# Fitting a minibinder to the UPF0102 protein A2Y33_03035

How can a small protein cover greasy side chains while accommodating the charges and exposed backbone beside them? That is the problem posed by this site on A2Y33_03035, a UPF0102 protein from an unclassified Spirochaetota bacterium, where a helix, a strand and nearby loops meet. Nothing here rests on binding measurements; every structure and effect is predicted.

Target sequence: MAKSNKAFGDYGEDIAGRYLEGLGYRLLAKNYRNRYGEIDLILLDNGVLVLAEVKIRRNPDDAGLEDTISMTKIKKILKCAEIYLEGNVVEFKEMRIDAVLVLEGSGAQRINHIKDIY

Starting binder, 63 residues: MKRIKLRVVRPTPAQLPAAERGYLPVEIEITEPSGRKEIIPAYLTAEEVIEGILELKAYRRAQ

Folding the sequences together gives this model.
Amino acid sequence: MAKSNKAFGDYGEDIAGRYLEGLGYRLLAKNYRNRYGEIDLILLDNGVLVLAEVKIRRNPDDAGLEDTISMTKIKKILKCAEIYLEGNVVEFKEMRIDAVLVLEGSGAQRINHIKDIY
Amino acid sequence: MKRIKLRVVRPTPAQLPAAERGYLPVEIEITEPSGRKEIIPAYLTAEEVIEGILELKAYRRAQ
């Protein structure tokens, strides 16, 4: 039975989150939403506030992640982060937006982590 | 050339009223060409923090 789009997205976020935690990042929030939009993962990487956009695909032909993250989406992510920071105490000295592409084919996973797309 | 860094810090108890109004306590670190450092405490909105950090990041990359 096929998973729903939401369940598949949540699964992708779980994979990306565990991957980034394995690199030593600290996960602060997952699937954070407010009136401006959503941020898939919010993390700290050694004093860098990382806002991660996660895409999960079954088809390798959809692996053009950089083509799908527009300036409009980036601005929504940053505005969403403003509200997060107003409500949550976070010590940090740098910010970046990362993209994490999870390719889920035939039981094998590949992760393409593109740091600092913005 | 002076170098400027911006760091968001944890509010002290005395800073909590400003933090409850959405202001983030920050330290602005200025490093003189001599290597001497000055730290200036300030309050910024979340928007100002994000804009400031990204502007400083862009400036450092243009060096």

Every substitution is made in the binder, and each variant is compared with the current lead, initially this starting design.

## 1. Positions 47 and 50

Will changing glutamate 47 to tyrosine and isoleucine 50 to glutamine let the binder engage the target more strongly?

Prediction: No, far less strongly, with no reliable pose. In the lead's second helix, Glu47 lies beside the target's like-charged Glu82, while Ile50 nestles against the target's Ala81, Glu82, Leu85 and Met95. A polar amide may suit that largely greasy patch poorly, but the two effects cannot be separated.

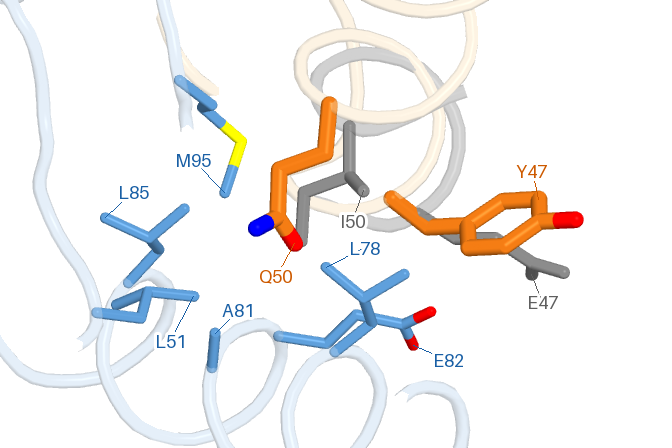
Tyr47 and Gln50 are overlaid on the lead's pose near the target's Ala81, Glu82, Leu85 and Met95, with old side chains gray, new ones orange and target residues blue. The close-ups each come from a single predicted structure, whose polar contacts are dashed; the discussion ignores those that don't recur across predictions.

## 2. Position 54

Would a variant changing leucine 54 to alanine outcompete the current lead for the target?

Prediction: No, it would plausibly lose heavily. Leu54, on the same helix, rests against the target's Leu78. Alanine is probably too short to keep that hydrophobic contact, and no convincing complex emerges.

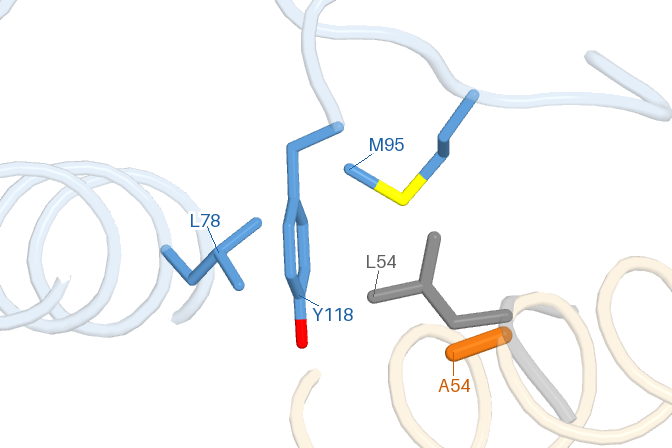
Leucine 54 to alanine is overlaid on the lead's pose beside the target's Leu78, Met95 and Tyr118.

## 3. Position 6

How does changing leucine 6 to glutamate alter recognition of the target?

Prediction: Recognition worsens sharply. Either residue, on the first strand, only grazes the target's Lys93, although the binder's Arg10 loses contact with the target's Val89. These contacts scarcely explain so large a drop; the new charge might unsettle the binder's own fold.

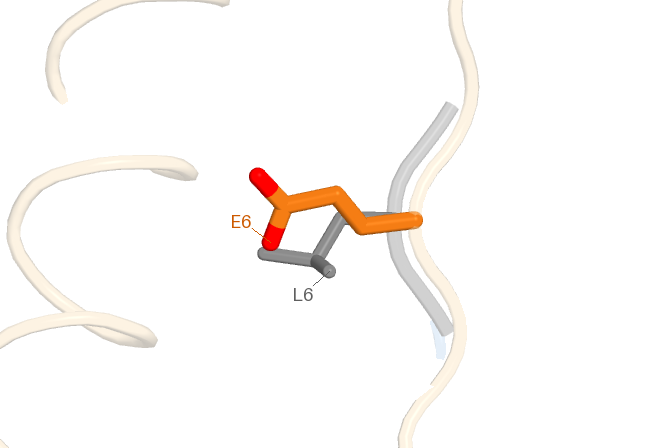
Leucine 6 to glutamate is shown with no target residue close enough to draw.

## 4. Positions 11 and 57

Would you expect proline 11 to leucine, together with lysine 57 to glutamine, to help engagement?

Prediction: No, they should hinder it severely, leaving the pose uncertain. The loop residue Pro11 touches the target's Val89. Lys57, on the second helix, forms a salt bridge with the target's Asp116 and hydrogen bonds to the backbone of its Met95 and Tyr118. Losing either proline's rigidity or lysine's charge could be responsible.

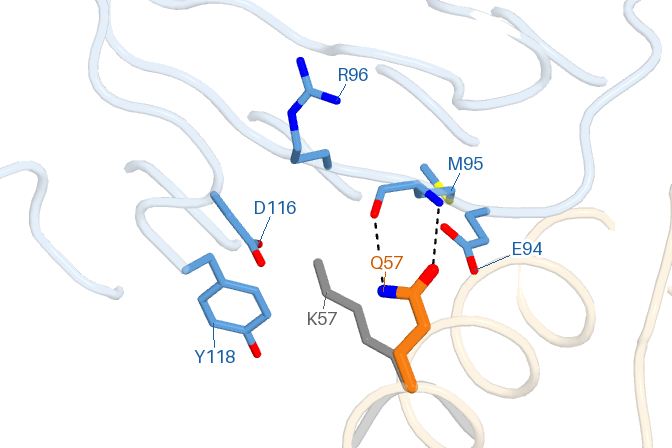
Lysine 57 to glutamine is shown near the target's Met95, Asp116 and Tyr118.

## 5. Position 50

Will changing isoleucine 50 to alanine let the binder engage more strongly?

Prediction: No, much less strongly, and without a dependable pose. Ile50 spans the target's helix and strand, from Leu85 to Met95. Alanine is nonpolar too, so this position apparently needs bulk as well.

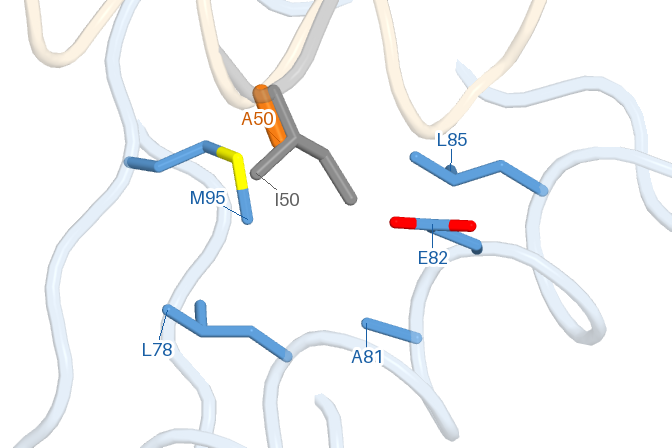
Isoleucine 50 to alanine is overlaid on the lead's pose among the target's Ala81, Glu82, Leu85 and Met95.

## 6. Position 57

Would a variant changing lysine 57 to tyrosine outcompete the current lead?

Prediction: No, it would plausibly fall far behind, with no clear docking position. A neutral ring presumably cannot replace a flexible, charged side chain that reaches both the target's Asp116 and its backbone oxygens.

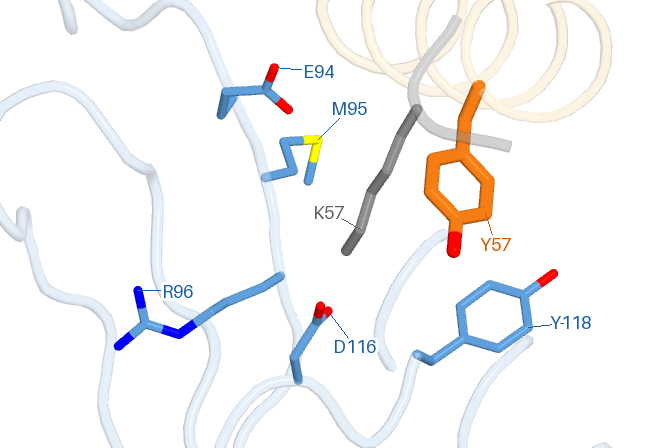
Lysine 57 to tyrosine is overlaid on the lead's pose near the target's Met95, Asp116 and Tyr118.

## 7. Positions 46 and 47

How do alanine 46 to valine and glutamate 47 to serine alter recognition?

Prediction: Recognition worsens greatly. Ala46, on the second helix, touches only the target's Glu82; valine also reaches its Leu85 and Glu86, while Ser47 barely brushes Glu82. The binder's Lys57 gains the target's Glu94, but Ile50 and Arg10 lose the target's Ala81 and Val89, respectively. Either substitution could be the cause.

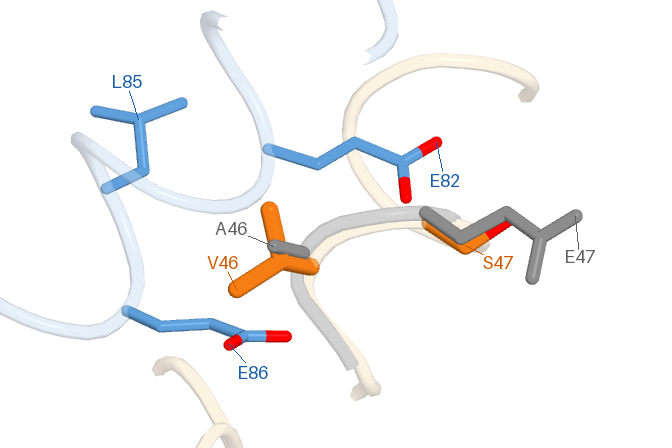
Val46 and Ser47 are shown beside the target's Glu82, Leu85 and Glu86.

## 8. Position 47

Would you expect glutamate 47 to serine alone to help engagement?

Prediction: Yes, it should help, and this variant becomes the current lead. Small, neutral serine probably relieves repulsion from the target's Glu82, outweighing the loss of the binder's Lys57 hydrogen bond to the target's Tyr118. This implicates Val46 in the previous variant, where its branched side chain may crowd the target's helix.

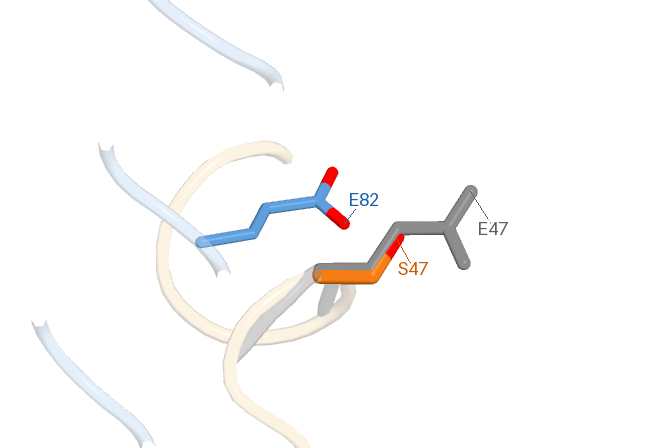
Glutamate 47 to serine is shown beside the target's Glu82.

## 9. Position 37

Will changing lysine 37 to arginine let the binder engage more strongly?

Prediction: No, about as strongly, so the lead stands. This third-strand position keeps its positive charge, and neither side chain makes lasting contact with the target.

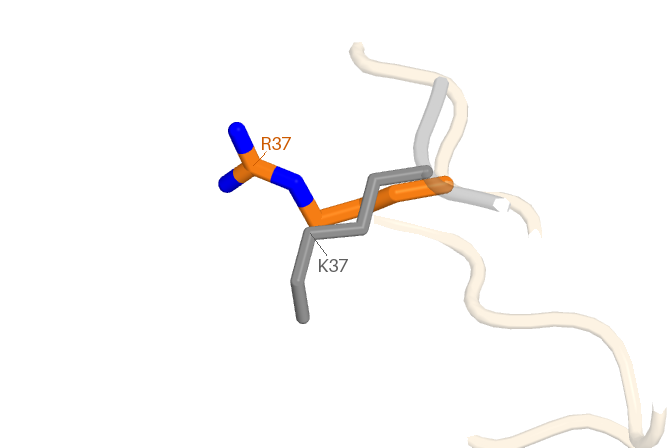
Lysine 37 to arginine is shown with no target residue within drawing range.

## 10. Position 22

Would a variant changing glycine 22 to alanine outcompete the current lead?

Prediction: No, plausibly it would lose. Gly22, in a loop, skims the target's Glu86, whereas alanine presses against it. The binder's Arg10 gains a salt bridge with the target's Glu91 but leaves its Val89. The loop may need glycine's small size or backbone freedom.

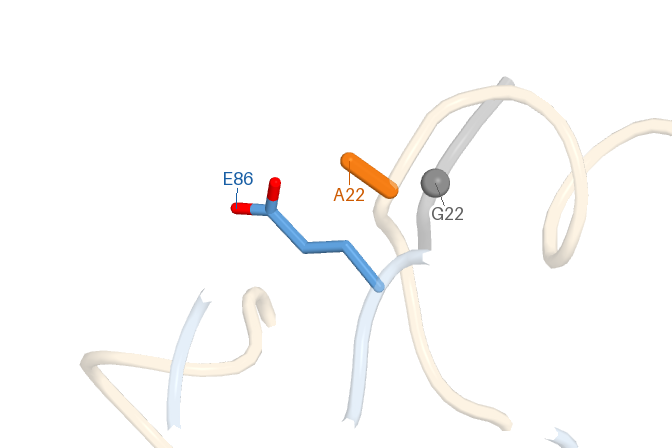
Glycine 22 to alanine is shown next to the target's Glu86.

## 11. Position 1

How does changing methionine 1 to glutamine alter recognition?

Prediction: Recognition is essentially unchanged, and the lead stays. Neither residue at this end of the chain holds on to the target.

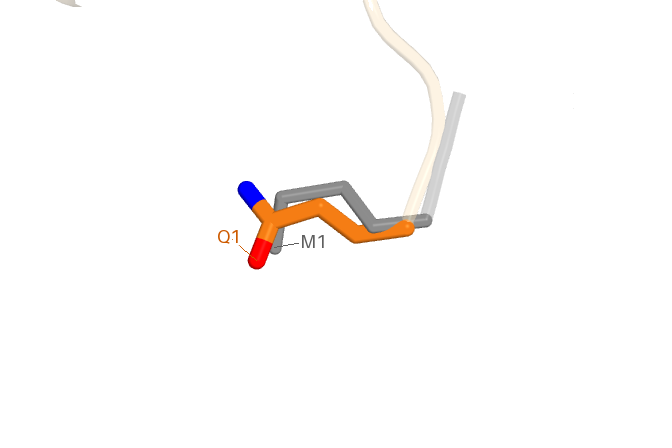
Methionine 1 to glutamine is shown with no target residue near enough to include.

## 12. Positions 57 and 60

Would you expect lysine 57 to glutamine, together with arginine 60 to lysine, to help engagement?

Prediction: No, they should hinder it badly. Gln57 keeps the hydrogen bond to the target's Met95 backbone but loses the salt bridge with its Asp116. Further along the helix, Lys60 fails to keep arginine's bridge to the target's Glu94. Both losses may matter, and a new bridge from the binder's Arg10 to the target's Glu91 does not compensate.

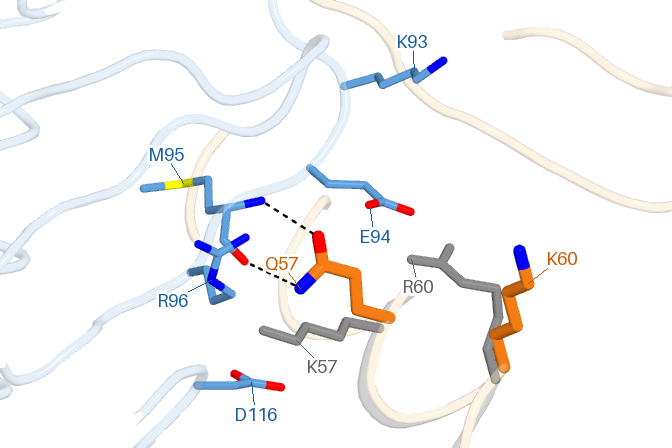
Gln57 and Lys60 are shown near the target's Glu94, Met95 and Asp116.

## 13. Positions 41 and 53

Will proline 41 to aspartate and isoleucine 53 to asparagine let the binder engage more strongly?

Prediction: No, far less strongly, with no trustworthy pose. Pro41, on the third strand, has no steady target contact, while Ile53, on the second helix, lies against the target's Phe92, Glu94 and Met95. Asparagine may be too polar there, though Asp41 could also disturb the fold.

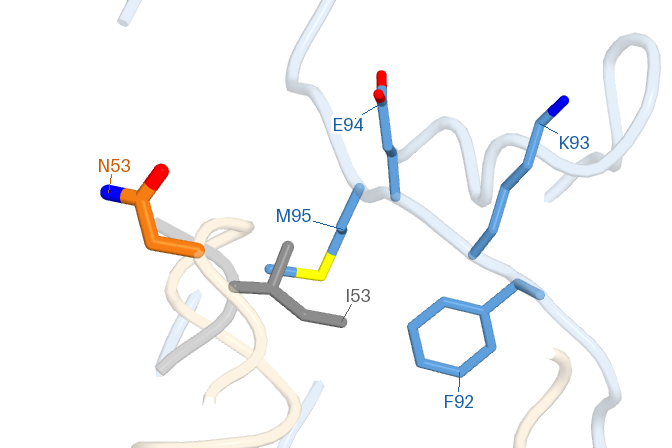
Isoleucine 53 to asparagine is shown beside the target's Phe92, Glu94 and Met95.

## 14. Positions 37 and 53

Would a variant changing lysine 37 to arginine and isoleucine 53 to phenylalanine outcompete the current lead?

Prediction: Yes, plausibly it would, and both substitutions carry forward. Phe53 keeps isoleucine's contacts and adds the target's Lys93, while the binder's Leu54 gains the target's Met95 and Tyr118. Arg37 remains off the interface and made no difference alone, so the broad aromatic ring probably supplies the benefit.

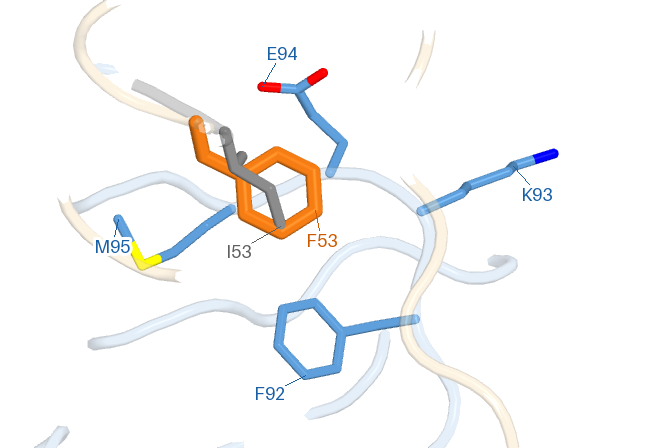
Isoleucine 53 to phenylalanine is shown against the target's Phe92, Lys93, Glu94 and Met95.

## 15. Positions 1 and 43

How do methionine 1 to glutamine and tyrosine 43 to isoleucine alter recognition?

Prediction: Recognition improves, and both join the lead. Neither position steadily touches the target, before or after, yet the binder's Leu24 now meets the target's Leu85, and Arg10 bridges to the target's Glu91. Since Gln1 alone made no difference earlier, Ile43 on the third strand is the likelier cause, perhaps by adjusting the binder's internal packing.

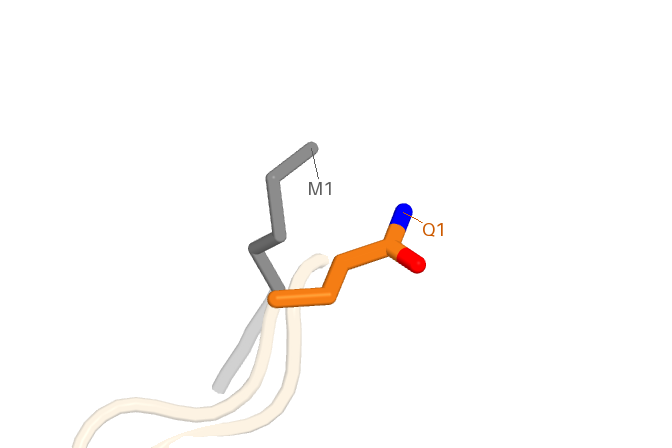
Methionine 1 to glutamine is shown without any target residue in range.

## 16. Positions 46 and 60

Would you expect alanine 46 to arginine, together with arginine 60 to tyrosine, to help engagement?

Prediction: No, they should hinder it greatly, and no settled pose appears. Arg46 might pair with the target's Glu82, but it adds bulk where valine already seemed unwelcome. Tyr60 lacks the charge to bridge to the target's Glu94. Their separate effects are unknown.

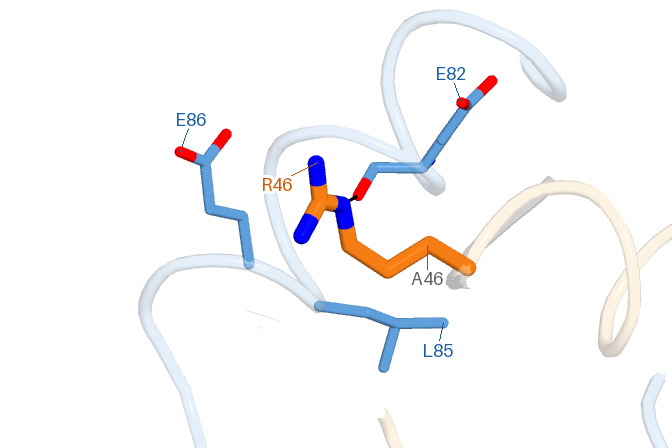
Alanine 46 to arginine is shown near the target's Glu82, Leu85 and Glu86.

## What this target wants

Variant 15 is the best overall, carrying Gln1, Arg37, Ile43, Ser47 and Phe53. It is predicted to bind far better than the starting design, with a confidently modelled interface.

Final binder: QKRIKLRVVRPTPAQLPAAERGYLPVEIEITEPSGRREIIPAILTASEVIEGFLELKAYRRAQ

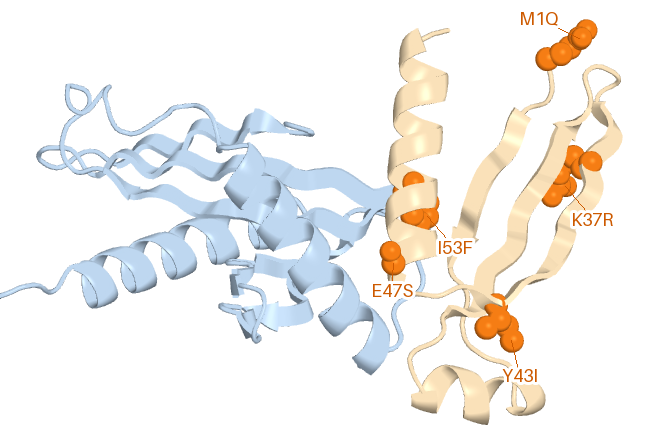
The final complex shows the target in pale blue, the binder in pale orange and side chains that differ from the start as orange spheres.

The predictions favor substantial hydrophobic side chains on the binder's second helix: Ile50, Phe53 and Leu54 together cover the target's Leu78, Leu85, Phe92, Met95 and Tyr118. Beside them, they favor long, positive side chains, with Lys57 and Arg61 meeting the target's Asp116, and Arg60 its Glu94. The binder's Val8 also hydrogen bonds, backbone to backbone, with the target's Phe92, though no variant tests that position.

Facing the target's acidic Glu82 and Glu86, small, neutral binder residues fare best: Gly22, Ala46 and Ser47. The predictions argue against adding bulk at 22 or 46, placing negative charge at 6 or 47, shrinking the hydrophobic residues or making them polar, and giving up the charge of Lys57.